# A nanobody against a Bacillus DUF2922 domain

The surface this nanobody covers, on a DUF2922 domain-containing protein from Bacillus, is formed by a helix, a neighbouring strand and the short turns around them. It mixes hydrophobic side chains with glutamates, serines and asparagines.

Target: MKKFRVIFNFDKENSKTLLIKSASIEDISEEIINSSNRWFTHIDEKGVGTVIQLGNVNSFNVIEYKSL

Starting nanobody: QVQLQESGGGLVQAGGSLRLSCAASGRTFSLASMGWFRKAPGKEREFVAAIRLSSGRTYYADSVKGRFAFSRDNAKNTVYLQMNSLKPEDTAVYYCVANDAIALRLENENVYEYWGQGTQVTVSS

Predicted structure:
């Protein structure tokens, strides 16, 4: 499992970034694409949940997160 | 940061074919989505086709599905639109578009940051 910064772009001025564990860029990208008219839910390591309404998301970026 | 240059437009008889090309230059390594839109006189700009570059999966407007084929050449930062069985209704200026992010709303022109100058396609009866 690798960590990815996933940036959800609602418009030019508004975005939300999550750190998500996934096997690959392709796996997390397909999960988001296949859920595009629904909610995306993520619970972080501290148990904090985030819900993103993907119907309001125009685009997203996936960047592999690597600590130095 | 990315420049797009279309080519391959022209005049063709109905039932004919054309192949549009779009060459990308600049910071192309960051591109995640590319596509084509068209603008006909008296009509709103409309979505034609798009590709998500990571998966290579292509998407088409219903009006062109089965007639148009989107493809890419990764080595040359170039995408193509093969247009077959052309109709007078396909007459438009065709714009290549691109974005650094993976498009969820593929048909929404506001997703795409980079736009080419456009190439005229004219289909005569």
């Amino acid at each position: 499992m690798k960590k990815f910064r996933v940036i959800f772009n609602f418009d030019k001025e508004n975005s939300k970034t999550l750190l998500i564990k996934s096997a690959s860029i392709e796996d997390i990208s397909e999960e988001i694409i296949n859920s595009s008219n629904r909610w995306f839910t993520h619970i972080d390591e501290k148990g904090v949940g985030t819900v993103i309404q993907l119907g309001n998301v125009n685009s997203f970026n996936v960047i592999e997160y690597k600590s130095l | 940061q990315v420049q797009l240059q279309e080519s391959g437009g022209g005049l063709v008889q109905a039932g004919g074919s054309l192949r549009l090309s779009c060459a990308a230059s600049g910071r192309t390594f960051s591109l995640a989505s590319m596509g084509w839109f068209r603008k006909a006189p008296g009509k709103e700009r409309e979505f034609v086709a798009a590709i998500r570059l990571s998966s290579g999966r292509t998407y088409y407007a219903d009006s062109v599905k089965g007639r148009f084929a989107f493809s890419r050449d990764n080595a040359k930062n170039t995408v193509y639109l093969q247009m077959n069985s052309l109709k007078p209704e396909d007459t438009a200026v065709y714009y290549c578009v691109a974005n650094d992010a993976i498009a969820l709303r593929l048909e929404n022109e506001n997703v795409y940051e980079y736009w080419g100058q456009g190439t005229q396609v004219t289909v005569s009866s």

Numbering is sequential along each chain and follows no antibody scheme. All structures and binding outcomes here are computer predictions, with nothing measured.

At the outset, the binder's CDR3 loop lies along the target strand from Asn58 to Phe60, while CDR2 meets the target helix at Ile33. Each variant is built on the current lead, the best design so far, and compared with it.

## 1. Asp100 and Leu104

A note on glutamate in place of Asp100 with proline in place of Leu104: the pair greatly weakens predicted affinity. Both sit in CDR3. Asp100 only grazes the target's Asn61, but Leu104 nestles among target Ile32, Ile33, Val57 and Phe60 and hydrogen-bonds to Asn58, main chain to main chain.

The variant has no reliable binding mode. Proline is the likelier culprit, since it lacks both leucine's reach and a backbone NH, though the swaps are not separated here.

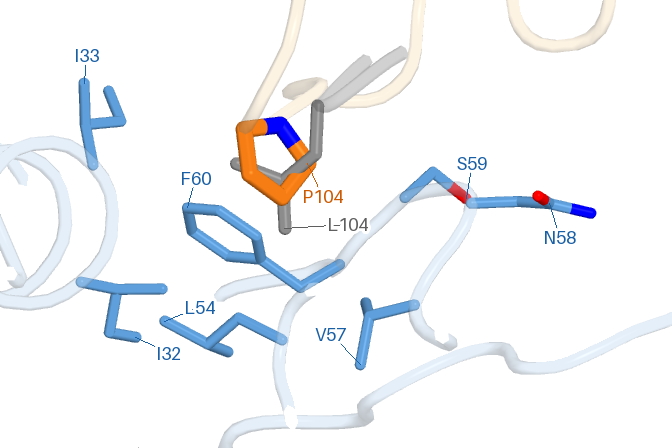
Proline in place of Leu104, with the old side chain gray, the new one orange, and target residues including Ile32, Ile33 and Phe60 blue. These views use one predicted model apiece and draw its polar contacts as dashes; the text goes by what most predictions agree on, which may be fewer bonds.

## 2. Arg52 and Arg105

With threonine in place of Arg52 and histidine in place of Arg105, the predicted binding outlook is strongly negative. Arg52, in CDR2, rests against target Ile33, and Arg105, in CDR3, hydrogen-bonds to the target backbone at Ser36, Leu54 and Asn58. The variant cannot be placed with confidence. Histidine may be too short to span those sites, but either swap could contribute.

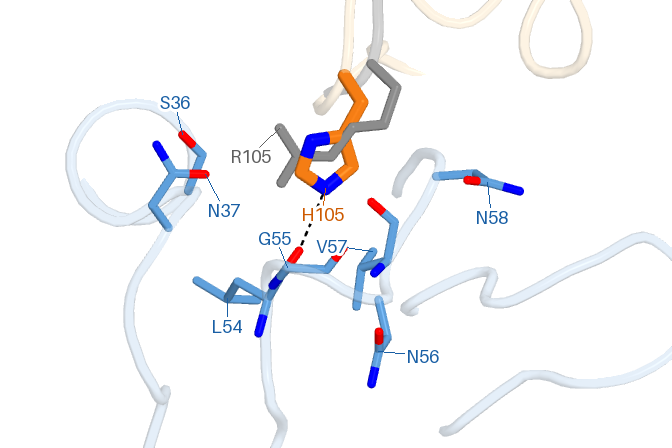
Histidine in place of Arg105, near target Ser36, Leu54 and Asn58.

## 3. Ile102 and Arg105

Here is what leucine in place of Ile102 and proline in place of Arg105 do to this binder: they sharply lower its computed affinity. Ile102, also in CDR3, lies against target Phe60 and pairs with its backbone. No convincing complex emerges after the swaps. Leucine keeps the hydrophobic character, whereas proline removes arginine's hydrogen-bond donors, so I suspect the proline more.

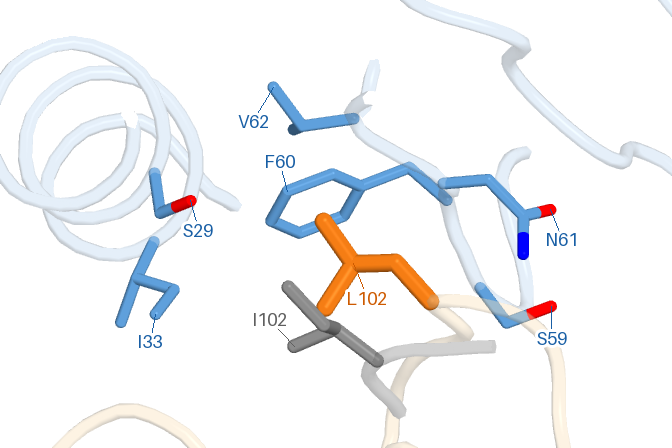
Leucine in place of Ile102, overlaid on the earlier design's pose, near target Ile33 and Phe60.

## 4. Arg105

It seems from the prediction that the variant with asparagine in place of Arg105 binds far less strongly than the current lead. This swap alone is enough to leave the binder without a dependable pose. Arginine's long, charged side chain suits backbone carbonyls such as those of target Ser36 and Leu54. Asparagine can donate hydrogen bonds too, but probably cannot reach.

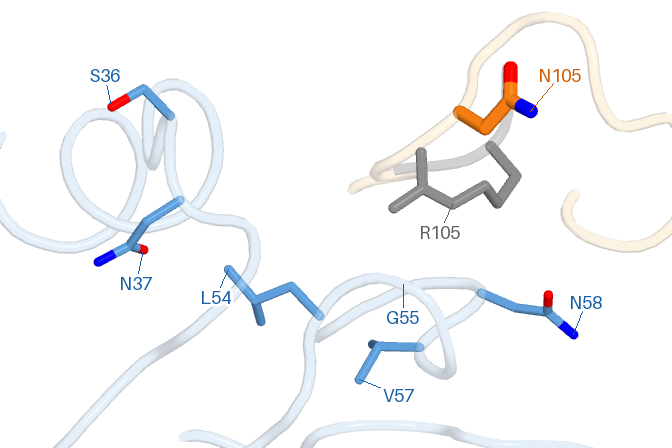
Asparagine in place of Arg105, near target Ser36, Leu54 and Asn58.

## 5. Leu104 and Asn108

The variant with phenylalanine in place of Leu104 and glycine in place of Asn108, modelled against the target, shows a large loss in affinity. Asn108, in CDR3, merely brushes target Asn58, while Leu104 occupies the hydrophobic patch between helix and strand. The variant finds no clear seat. An aromatic ring may be too bulky for that patch, although glycine could also loosen the loop.

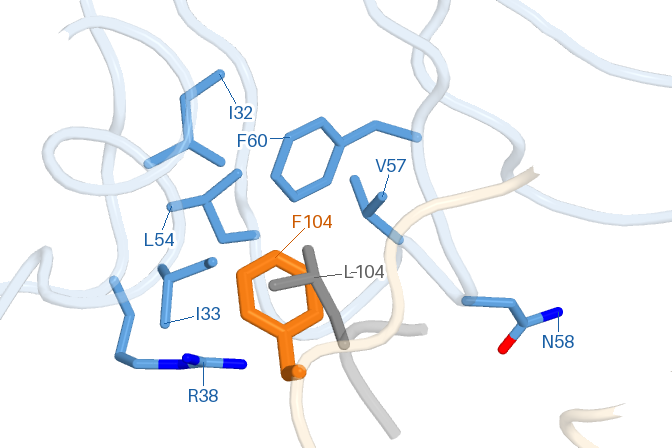
Phenylalanine in place of Leu104, among target Ile32, Ile33, Val57 and Phe60.

## 6. Ser55 and Asp100

As for leucine in place of Ser55 with glutamate in place of Asp100, the pair improves predicted affinity. In CDR2, Ser55 hardly reaches target Glu30, whereas leucine lies against Glu26 and Ser29 on the helix. Even polar residues offer carbon surface for such packing. Glu100, like the aspartate, only skims target Asn61.

The contacts therefore point to the leucine, without proving it responsible, and the tolerance of glutamate strengthens the case against proline in variant 1. Both swaps are carried forward as the current lead.

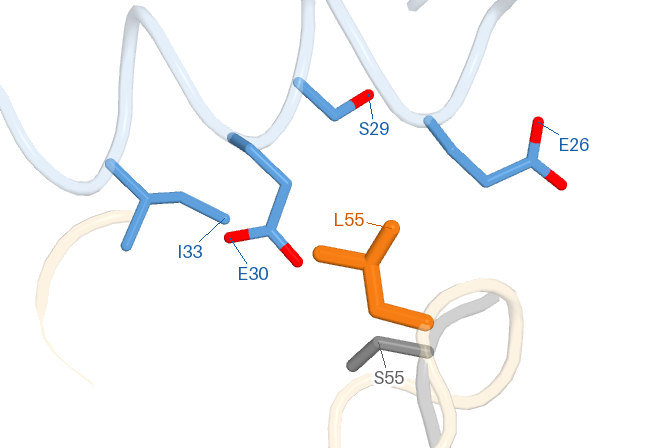
Leucine in place of Ser55, beside target Glu26, Ser29 and Glu30.

## 7. Leu55

For alanine in place of Leu55, the computed binding outlook is negative. The packing against target Glu26 and Ser29 disappears, and a new contact between binder Ile102 and target Ile33 does not make up for it. This supports the idea that position 55 needs enough side chain to reach the helix. Leucine stays.

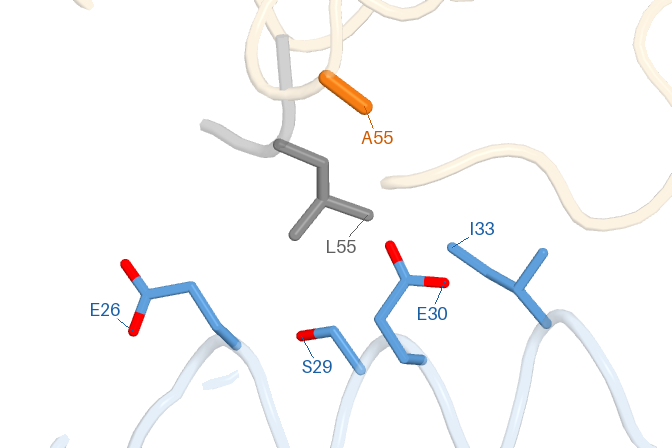
Alanine in place of Leu55, with target Glu26, Ser29 and Glu30.

## 8. Ala101 and Leu104

Here is what methionine in place of Ala101 and phenylalanine in place of Leu104 do: they lower expected affinity steeply. Ala101, in CDR3, lightly touches target Asn9 and the stretch from Ser59 to Asn61, and Leu104's packing in the current lead extends to target Leu54. The variant gives no trustworthy pose. Both designs containing Phe104 fare badly, which suggests crowding, but each carries a second swap.

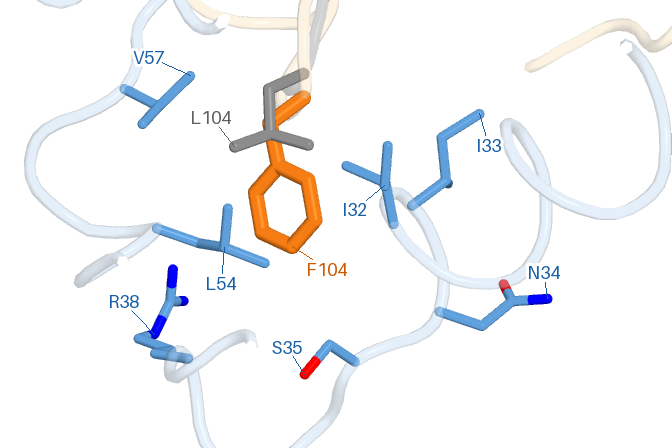
Phenylalanine in place of Leu104, overlaid on the earlier design's pose, near target Ile32, Ile33, Leu54 and Val57.

## 9. Tyr59 and Glu109

The variant with valine in place of Tyr59 and proline in place of Glu109 appears, as modelled, to bind more strongly than the current lead. Neither position, in CDR2 and CDR3 respectively, keeps a steady hold on the target before or after, so contacts do not explain the gain. Proline might stiffen the loop, but that is conjecture. Both swaps join the lead.

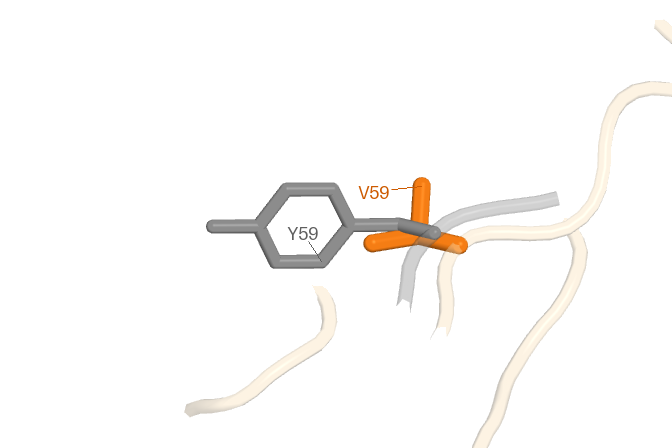
Valine in place of Tyr59, with no target residue near enough to draw.

## 10. Arg52

A note on lysine in place of Arg52: it weakens predicted affinity severely. Arginine leans on target Ile33, and with lysine the complex is no longer confidently defined. Keeping the positive charge is apparently not sufficient, though that modest contact hardly explains so large a loss.

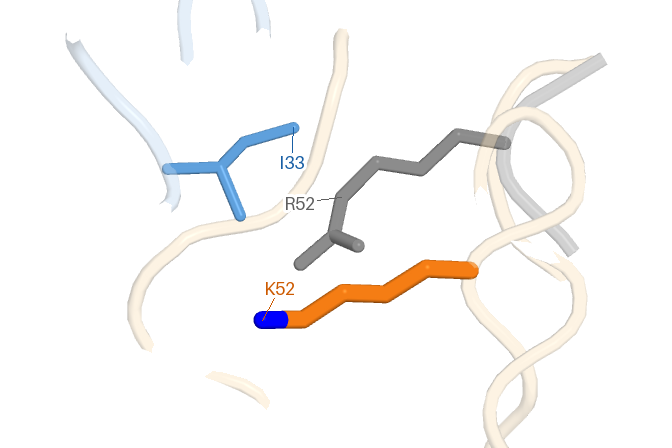
Lysine in place of Arg52, beside target Ile33.

## 11. Arg52

With valine in place of Arg52, the predicted binding outlook is roughly neutral. Valine only grazes target Ile33, but binder Arg57 now packs there and hydrogen-bonds to target Asn34, while binder Leu55 gains target Glu30. In CDR3, Leu104 loses its contact with target Leu54, and Arg105 its bonds to target Leu54 and Val57.

Gains and losses seem to cancel. Arginine is thus replaceable here, although the current lead keeps it.

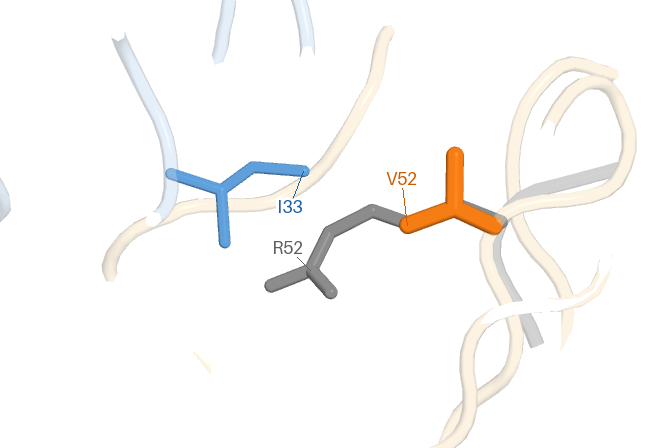
Valine in place of Arg52, beside target Ile33.

## 12. Arg57

Here is what isoleucine in place of Arg57 does to the binder: it greatly lowers computed affinity. This CDR2 arginine forms a salt bridge with Glu30 on the target helix. Isoleucine makes no lasting contact, and binder Leu104 also comes away from target Ile33. The likely lesson is that this acidic spot favors a long, positively charged partner.

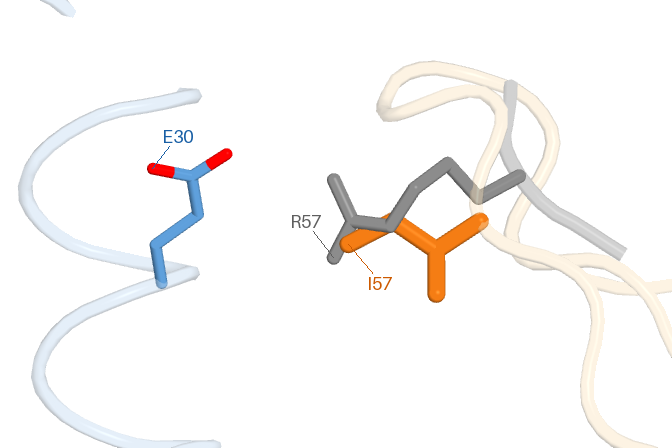
Isoleucine in place of Arg57, with target Glu30.

## 13. Asn99

The variant with isoleucine in place of Asn99, modelled against the target, shows a gain in affinity. Old and new residues alike, near the start of CDR3, just brush target Ser59. The difference appears further along, where binder Arg105 adds a hydrogen bond to the backbone of target Gly55. Isoleucine may act indirectly, by settling the loop. This variant becomes the current lead.

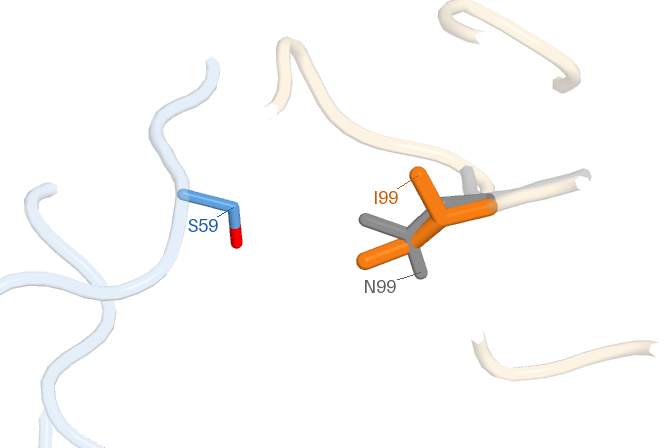
Isoleucine in place of Asn99, near target Ser59.

## 14. Asn108 and Asn110

It seems that with lysine in place of Asn108 and serine in place of Asn110, predicted binding is about as strong as the current lead's. Neither CDR3 asparagine engages the target consistently, nor does the serine. Lys108 gains a hydrogen bond to target Asn58. Binder Arg105 also pairs with that residue's backbone, but gives up target Leu54 and Gly55. The trade looks even, and neither swap is kept.

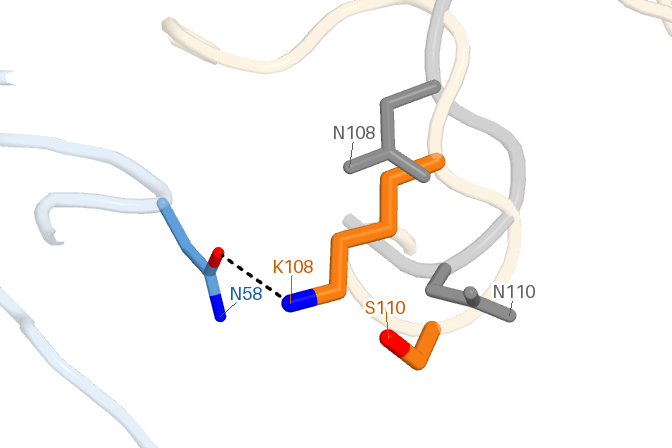
Lysine in place of Asn108 and serine in place of Asn110, with target Asn58.

## 15. Asn108

As for lysine in place of Asn108 alone, it leaves expected affinity about as it is. Lysine again bonds to target Asn58, and binder Arg105 gains packing and a backbone bond there while losing target Gly55. An added hydrogen bond need not help when a neighbouring one is lost. The current lead is unchanged.

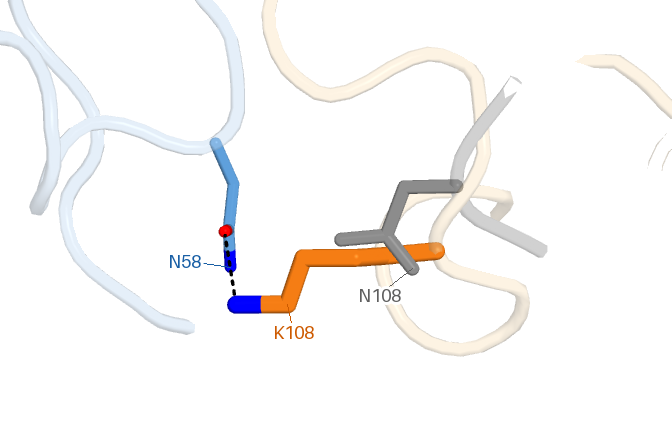
Lysine in place of Asn108, beside target Asn58.

## 16. Ile102 and Arg105

For threonine in place of Ile102 with serine in place of Arg105, the modelled binding outlook is strongly negative. In the current lead, Ile102 covers target Phe60, and Arg105 ties together the target backbone at Ser36, Leu54, Gly55 and Val57. No credible pose survives the swaps. Serine presumably falls short as asparagine does, and threonine's hydroxyl may be a poor neighbour for the aromatic ring.

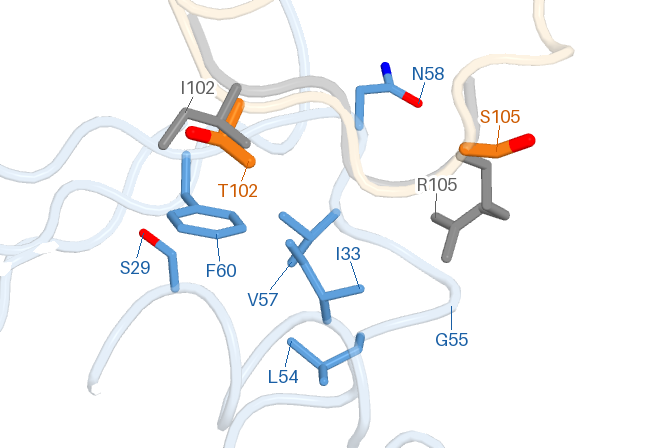
Threonine in place of Ile102 and serine in place of Arg105, near target Leu54, Gly55, Val57 and Phe60.

## 17. Arg52

Here is what valine in place of Arg52 does now that the binder carries Ile99: it keeps predicted affinity roughly unchanged. Contact with target Ile33 again thins, and binder Arg57 picks up both Ile33 and Asn34. Binder Leu55 trades target Ser29 for Glu30, while Leu104 and Arg105 both release target Leu54. Neighbours appear to compensate once more, and the swap is not adopted.

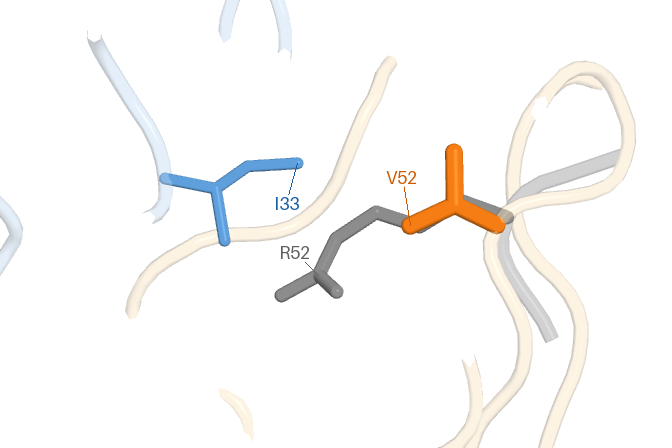
Valine in place of Arg52, next to target Ile33.

## What this target wants from a binder

The best design overall is variant 13, predicted to bind far better than the starting nanobody. It carries leucine in place of Ser55, valine in place of Tyr59, isoleucine in place of Asn99, glutamate in place of Asp100 and proline in place of Glu109.

Final nanobody: QVQLQESGGGLVQAGGSLRLSCAASGRTFSLASMGWFRKAPGKEREFVAAIRLSLGRTVYADSVKGRFAFSRDNAKNTVYLQMNSLKPEDTAVYYCVAIEAIALRLENPNVYEYWGQGTQVTVSS

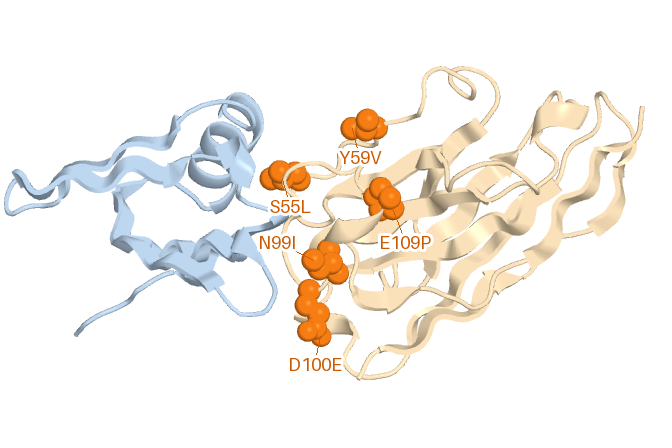
The whole final complex, with the target pale blue, the binder pale orange and the side chains that differ from the start as orange spheres.

The predictions favor a CDR3 that pairs with the target strand at Asn58 and Phe60 and presents aliphatic side chains. Binder Ile102 sits on target Phe60, Leu104 fills the hydrophobic patch between helix and strand, and Arg105 supplies a long hydrogen-bond donor to the target backbone. At the margins, binder Glu100 makes a backbone hydrogen bond to target Asn61, and Val111 rests on target Asn58.

Along the helix, they favor a leucine-sized side chain at binder position 55 and arginine at 57, facing target Glu30. Position 52, next to target Ile33, accepts arginine or valine. Binder Ile99 and the pair of Val59 and Pro109 are also favored, despite little or no direct contact.

The predictions argue against shortening binder Arg105 or Leu55, removing Arg57's salt bridge, or putting lysine at 52. Proline and phenylalanine at 104 also look best avoided, though that evidence comes only from paired swaps.